# Editing a minibinder against a Belliella collagen triple helix repeat protein

Target, a collagen triple helix repeat protein from Belliella: MKNLMKVLLVLGLGTFFACEGPPGPPGLDGRDGLDGINILGEVFEEENINFNAANGFRSDFYEFNPPMEPSDKLLAFILWDVVDGTDVWRALPQTNFDFQEGIFSYTYYFTRFGFSFAMEGNFNLGILPPEYTSNQIFRVVIFPADFASSNARVNLDDYDAVMEMLNKSESDVVKLQPKK

Starting binder: DDDLDDFPGLAEVLEDAEMREQLLAQLIQFVAQNDPDLSEEEAEELGDALDDAVDAADDVDEQAAVVIQFAKAQNVSPVSLRKIIYQVERSNQ

Predicted starting complex, target first:
């Protein structure tokens, strides 16, 4: 099925976007090798994520090309804070308890075909200040499950530990462009 | 300068007149939307004051200091400011 994977990569070149339903062409893609794309150890940054009533508090679907292997693991993080110029990433799901109206969480869904982010809560999330719903930034890390088993002491909720485990740095992060 | 090191992308945004205008507008919009006690008139006055202070700055380092001090004064967290800068930068690439 290498030809199907290559076709899916080509479909990811344009800025046009399918309105719904997986699989759809992504607005941007990762540019790994054409000989069976190796998504292992890759880190993707999703920027300018806006959650609102119009989109049901869900992001666009980001398609993998090629799909993940069944044994691959996906971790997701949200940009939670900046301390002295240093980004603080927290693992999803991340729950907020500070509101009198109720609780909400940032979470994610994934299949072997792709992923998306969501906000979920027990009250009308449309009342939240834009600090919590607008311009959110996420990162997704993908790697083989065997790699996690071989590094069982690594705390997978610790972004920096995961990046160290994968021998990755900020320069390895693939930034996904905002949709136009 | 220490302020620019804390906010990657801020210098690029401030050096471009269109991106600078977008940054200041989005920052005021963020402040107004996150402060229920701030009236529409007060938000306009803050926006005018911010515009004037940035216009009076001699260079990008002074402009950055103005923006950062404004954000601090209006209780805009560093992460919120980073996100606004990032959105402006990416919207123009």
């Amino acid at each position: 099925m290498k030809n199907l994977m290559k076709v899916l990569l080509v479909l990811g070149l344009g800025t046009f976007f399918a309105c719904e339903g997986p699989p759809g062409p992504p607005g941007l893609d990762g540019r790994d090798g054409l000989d069976g794309i190796n998504i292992l150890g890759e880190v993707f940054e999703e920027e300018n994520i806006n959650f609102n009533a119009a989109n049901g508090f869900r992001s666009d679907f980001y398609e993998f090309n090629p799909p993940m292997e069944p044994s691959d693991k996906l971790l997701a993080f949200i940009l939670w804070d900046v301390v002295d110029g240093t980004d603080v990433w927290r693992a999803l799901p991340q729950t907020n308890f500070d509101f009198q109206e109720g609780i909400f969480s940032y979470t994610y869904y994934f299949t072997r075909f792709g992923f998306s982010f969501a906000m979920e809560g027990n009250f009308n999330l449309g009342i939240l200040p834009p600090e919590y719903t607008s311009n959110q930034i996420f990162r997704v890390v993908i790697f083989p499950a065997d790699f996690a088993s071989s590094n069982a002491r690594v705390n997978l909720d610790d972004y920096d530990a995961v990046m160290e485990m994968l021998n990755k740095s900020e320069s390895d992060v693939v930034k996904l462009q905002p949709k136009k | 300068d220490d302020d620019l090191d804390d906010f990657p992308g801020l210098a690029e945004v401030l050096e471009d007149a269109e991106m600078r205008e977008q940054l200041l507008a989005q920052l005021i919009q963020f402040v107004a939307q996150n402060d229920p006690d701030l009236s529409e008139e007060e938000a306009e006055e803050l926006g005018d004051a911010l515009d004037d202070a940035v216009d009076a700055a001699d260079d990008v380092d002074e402009q950055a200091a103005v923006v950062i001090q404004f954000a601090k004064a209006q209780n805009v967290s560093p992460v919120s400011l980073r996100k606004i800068i990032y959105q402006v930068e990416r919207s123009n690439q």

All structures and binding effects described here are computed predictions, and none has been measured.

## 1. Mutant K83Y+R90Y

There is reason to expect that K83Y+R90Y makes binding weaker than in the starting design, which serves as the current lead. Both edits trade a positive side chain on the binder's sixth helix for an aromatic ring. Neither design settles into a reliable position on the target, so contacts cannot explain the difference.

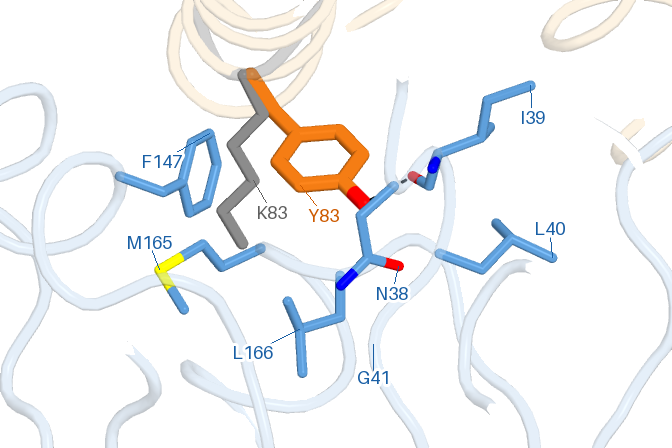
K83Y near target Ile39, Leu40 and Phe147, with the old side chain gray, the new one orange and target residues blue. In every panel, a dashed line is a polar contact in that particular model; only those that persist from model to model count as bonds in the text.

## 2. Mutant R90K+Q93W

R90K+Q93W in the binder is predicted to give poorer binding than the current lead. Lysine keeps the charge at position 90 but offers fewer hydrogen-bond donors, while tryptophan adds bulk to the binder's tail. The docking remains too uncertain to say which matters.

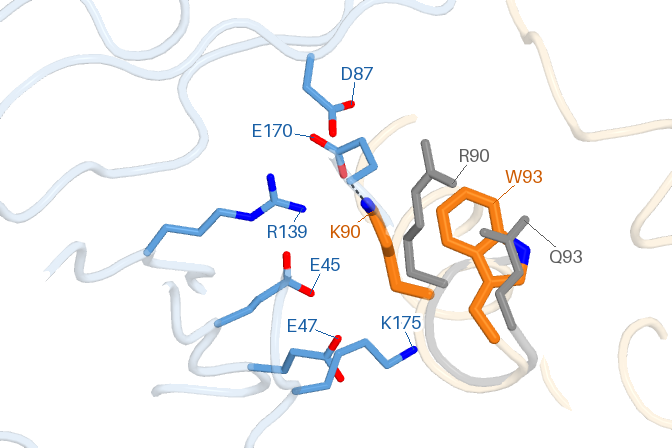
R90K and Q93W with target Glu45, Glu47, Arg139 and Lys175.

## 3. Mutant P78L+R82T

Consider P78L+R82T, which tends to worsen predicted binding. Leucine replaces a rigid proline at the start of the sixth helix, and threonine removes a long, positive side chain one turn later. There are no dependable contacts to compare.

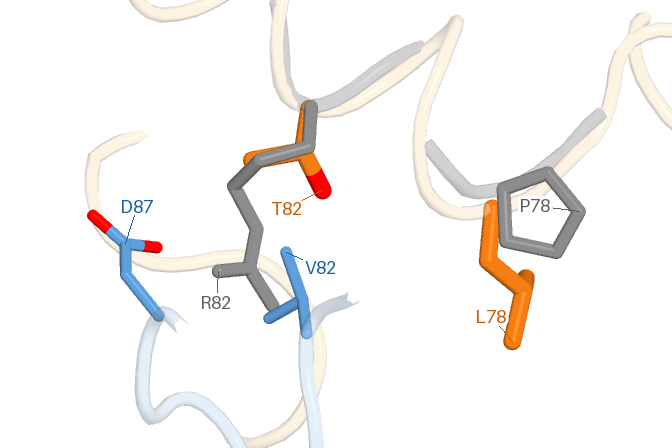
P78L and R82T with target Val82 and Asp87.

## 4. Mutant N34R+K83E

N34R+K83E can be expected to weaken binding. The binder gains a positive charge on its third helix, while position 83 switches from positive to negative. With the placement still unresolved, the loss cannot be traced to any target residue.

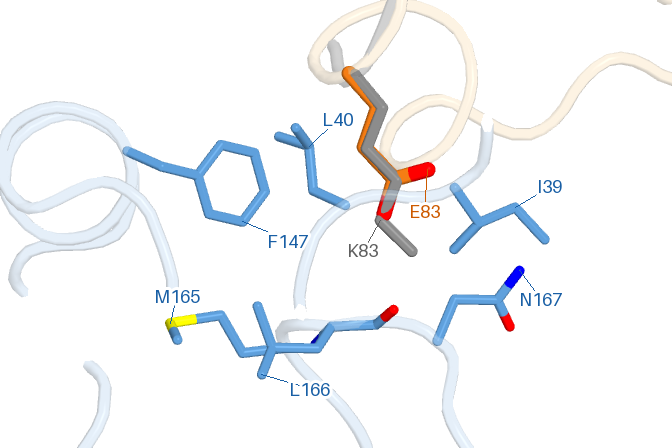
K83E with target Ile39, Leu40, Phe147 and Met165.

## 5. Mutant P78V+S80N

With P78V+S80N, the model suggests a poorer binder than the current lead. Valine and asparagine are both mediocre helix formers and might unsettle the start of the sixth helix. That is only a guess, since neither design docks convincingly.

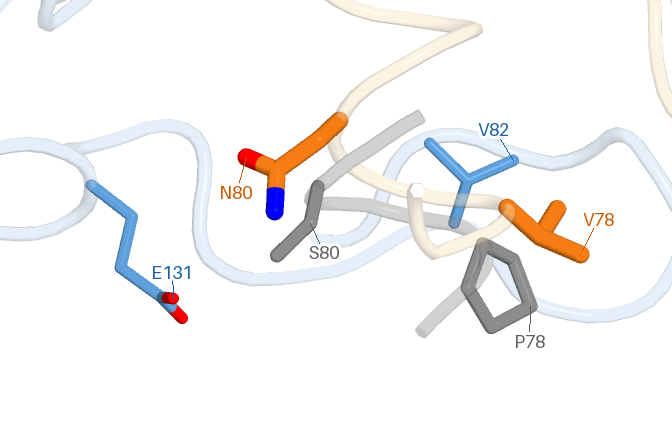
P78V and S80N with target Val82 and Glu131.

## 6. Mutant P78Y+K83L

Take P78Y+K83L, which also tends to lower predicted binding. The sixth helix becomes more hydrophobic and loses a positive charge, without finding a definite site on the target. The starting design remains the current lead.

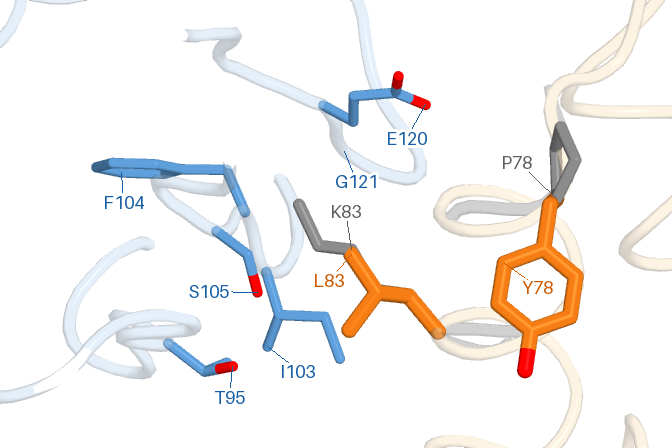
P78Y and K83L with target Thr95, Ile103, Phe104 and Glu120.

## 7. Mutant D51E+S77H

There is reason to expect that D51E+S77H makes binding much stronger. The binder now takes up a well-defined position. His77, in the loop before the sixth helix, rests against target Glu131, while Glu51 on the fourth helix makes no consistent contact.

Histidine offers a broader surface than serine, and its polar ring suits an acidic neighbour, which may help seat the binder. Glutamate could also help indirectly, as it favors helices more than aspartate does, so the credit cannot be divided. Both edits pass into the current lead.

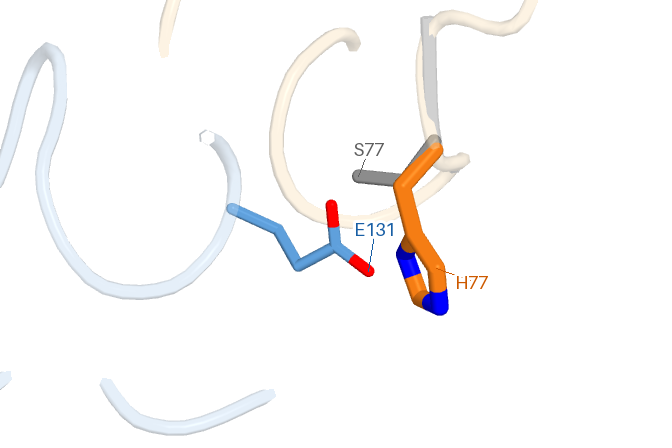
S77H with target Glu131.

## 8. Mutant D5N+R90Y

D5N+R90Y in the binder is predicted to give far poorer binding than the current lead. In the lead, Asp5 on the first helix only grazes target Gly85, whereas Arg90 forms a salt bridge with target Glu45 and lies against Glu47. The mutant has no reliable docking. Tyrosine cannot supply a positive charge to this acidic patch, a plausible cause, although D5N may contribute.

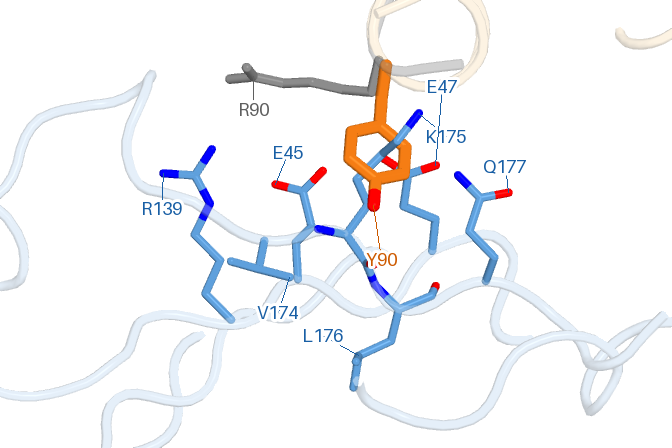
R90Y with target Glu45, Glu47 and Arg139.

## 9. Mutant D48F+R82Q

Consider D48F+R82Q, which tends to worsen predicted binding sharply. Binder Arg82 had lain against target Val82 and formed a salt bridge with Asp87, while Asp48 on the fourth helix had no lasting contact. After the edits, the binding position becomes uncertain. Glutamine is shorter than arginine and cannot form the salt bridge, but an exposed phenylalanine at position 48 might do harm of its own.

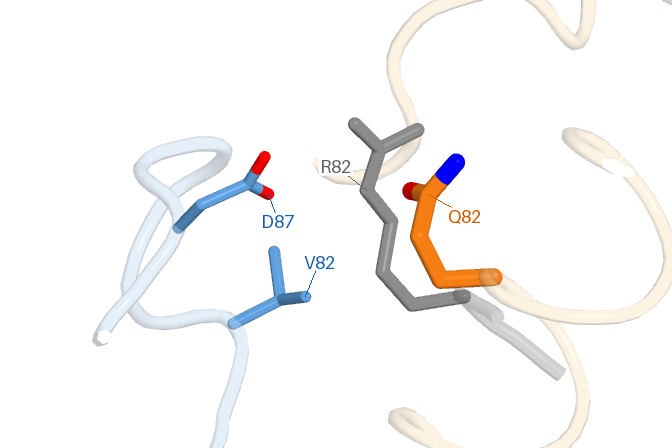
R82Q with target Val82 and Asp87.

## 10. Mutant A25V+S91H

A25V+S91H can be expected to strengthen binding. On the third helix, Val25 reaches target Leu4, a hydrophobic partner for its branched side chain, where alanine made no regular contact. On the sixth, Ser91 only brushed target Lys175, whereas His91 hydrogen-bonds to Glu47.

The binder also shifts. Its Arg82 trades target Asp87 for a salt bridge with Asp81 and gains a hydrogen bond to the Val82 backbone, while its Tyr86 settles against Asp87. Binder Gln87 loses its packing against target Asn48, as does Arg90 against Glu47. The gain may reflect this whole rearrangement, and the mutant becomes the current lead.

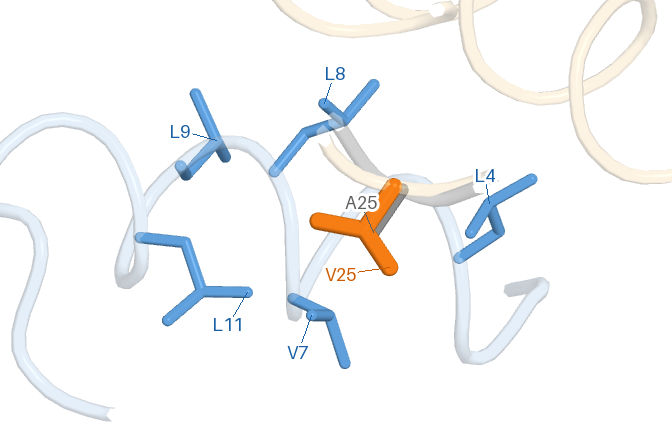
A25V with target Leu4, Val7, Leu8 and Leu11.

## 11. Mutant G9R+H91A

With G9R+H91A, the model suggests a better binder than the current lead. Gly9 on the second helix had no stable contact, but Arg9 forms a salt bridge with target Asp87 and a hydrogen bond to the Gly85 backbone. Neighbouring binder Pro8 moves from target Gly85 to Asp84.

Ala91 gives up the hydrogen bond to target Glu47 and just skims Lys175, so that bond appears dispensable here. A long, positive side chain reaching an acidic loop is the likelier source of the gain, though neither edit is tested alone. Both are carried forward.

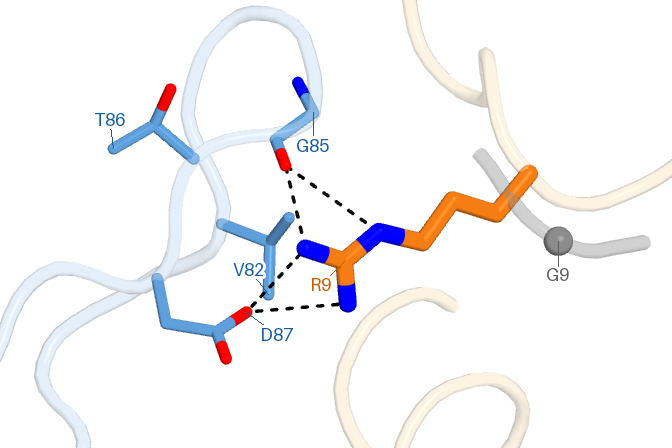
G9R with target Val82, Gly85, Thr86 and Asp87.

## 12. Mutant E21Q+K83L

Take E21Q+K83L, which tends to reduce predicted binding greatly. In the current lead, binder Lys83 packs against target Leu79 and Ile137 and hydrogen-bonds to Gln136 and the Leu79 backbone. Glu21 on the third helix has no persistent contact. The mutant no longer holds a clear position. Leucine could imitate lysine's hydrocarbon stem but not its hydrogen-bonding tip, which may explain the loss, though E21Q is not ruled out.

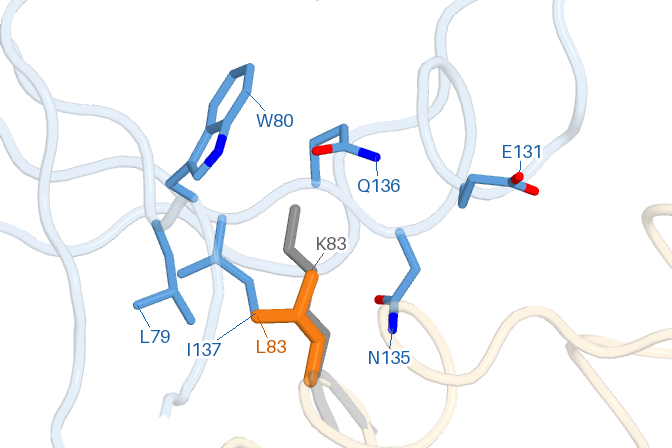
K83L with target Leu79, Gln136 and Ile137.

## 13. Mutant N34L+K83I

There is reason to expect that N34L+K83I makes binding much weaker. Binder Asn34 had rested on target Pro130 and hydrogen-bonded to Ser134. Neither leucine there nor isoleucine in place of Lys83 can make side-chain hydrogen bonds, and the docking again becomes unreliable. Every replacement of Lys83 has accompanied a predicted loss, suggesting that the lysine matters, although each came with a second edit.

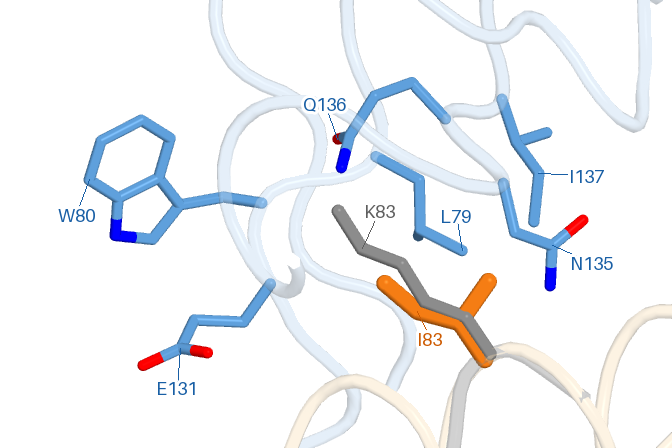
K83I with target Leu79, Asn135, Gln136 and Ile137.

## 14. Mutant P8K+F30R

P8K+F30R in the binder is predicted to give poorer binding than the current lead. Lys8, in a loop, lies against target Asp84 as proline did, without forming a salt bridge. Phe30 on the third helix had packed against target Pro130, Ser134 and Asn135, but Arg30 only grazes these and Glu131.

Binder Asn34 also loses its hydrogen bond to Ser134, while Arg9 gains packing against Gly85. A flat ring probably covers the surface around Pro130 better than a flexible, charged chain, though P8K may share the cost.

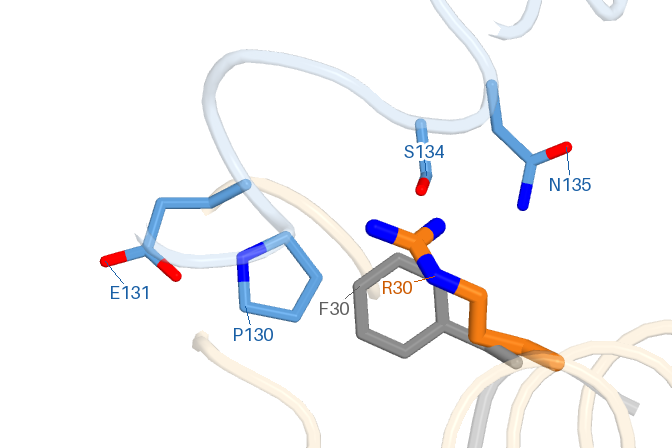
F30R with target Pro130, Glu131, Ser134 and Asn135.

## 15. Mutant A73E+Y86R

Consider A73E+Y86R, which tends to leave predicted binding about where it was. Position 73 on the fifth helix has no steady partner either way. Binder Tyr86 had hydrogen-bonded to target Glu45 and Arg139 and packed against Glu45, Leu79, Asp87, Trp89 and Ile137.

Arg86 forms salt bridges with Glu45 and Asp87 and packs against Leu79, Val82 and Asp87, but it leaves Trp89 and Ile137 and brings its charge close to Arg139. Binder Arg9 loses its bonds to Asp87 and Gly85, and binder Gln87 its hydrogen bond to the Asn48 backbone. Gains and losses appear to cancel, and the current lead stands.

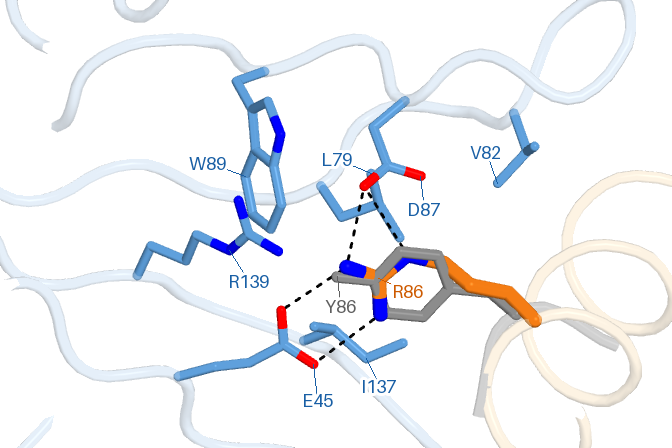
Y86R with target Glu45, Leu79, Asp87, Trp89 and Arg139.

## The resulting design

The best design is that of mutant 11, carrying G9R+A25V+D51E+S77H+S91A relative to the start. It has a confidently modelled interface and is predicted to bind far better than the starting binder.

Final binder: DDDLDDFPRLAEVLEDAEMREQLLVQLIQFVAQNDPDLSEEEAEELGDALEDAVDAADDVDEQAAVVIQFAKAQNVHPVSLRKIIYQVERANQ

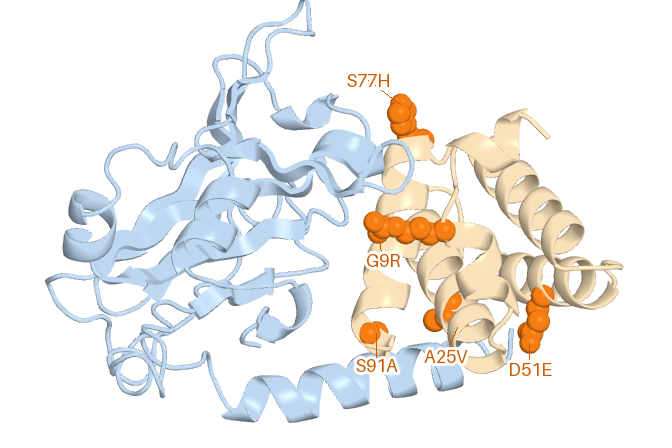
The final complex, with the target pale blue, the binder pale orange and side chains that differ from the start as orange spheres.

## What the predictions favor for this target

The binder's sixth helix carries the core of the interface. The predictions favor long, positive side chains at Arg82, facing target Asp81, and Lys83, which combines packing with hydrogen bonds at Leu79 and Gln136. Tyr86 suits a mixed polar and hydrophobic patch with its ring and hydroxyl, although a mutant with arginine there fares similarly. Gln87 adds hydrogen bonds to target Asn48 and Asn135. The case for Arg90 is less clear: mutants replacing it fare worse, yet it ends up near the like charge of target Arg139.

Around this core, the favored binder has Arg9 reaching target Asp87, a polar ring at His77 beside Glu131, and hydrophobic Val25, which finally rests on target Val7. Aromatic Phe30 covers target Pro130, while the amides of Gln33 and Asn34 hydrogen-bond to Asn50 and Ser134. Position 91 can be small.

Since all edits come in pairs, these preferences are inferences. The predictions argue against removing the charge at binder position 82, putting purely hydrophobic side chains at 34 or 83, or exchanging the ring at 30 for a flexible, charged chain.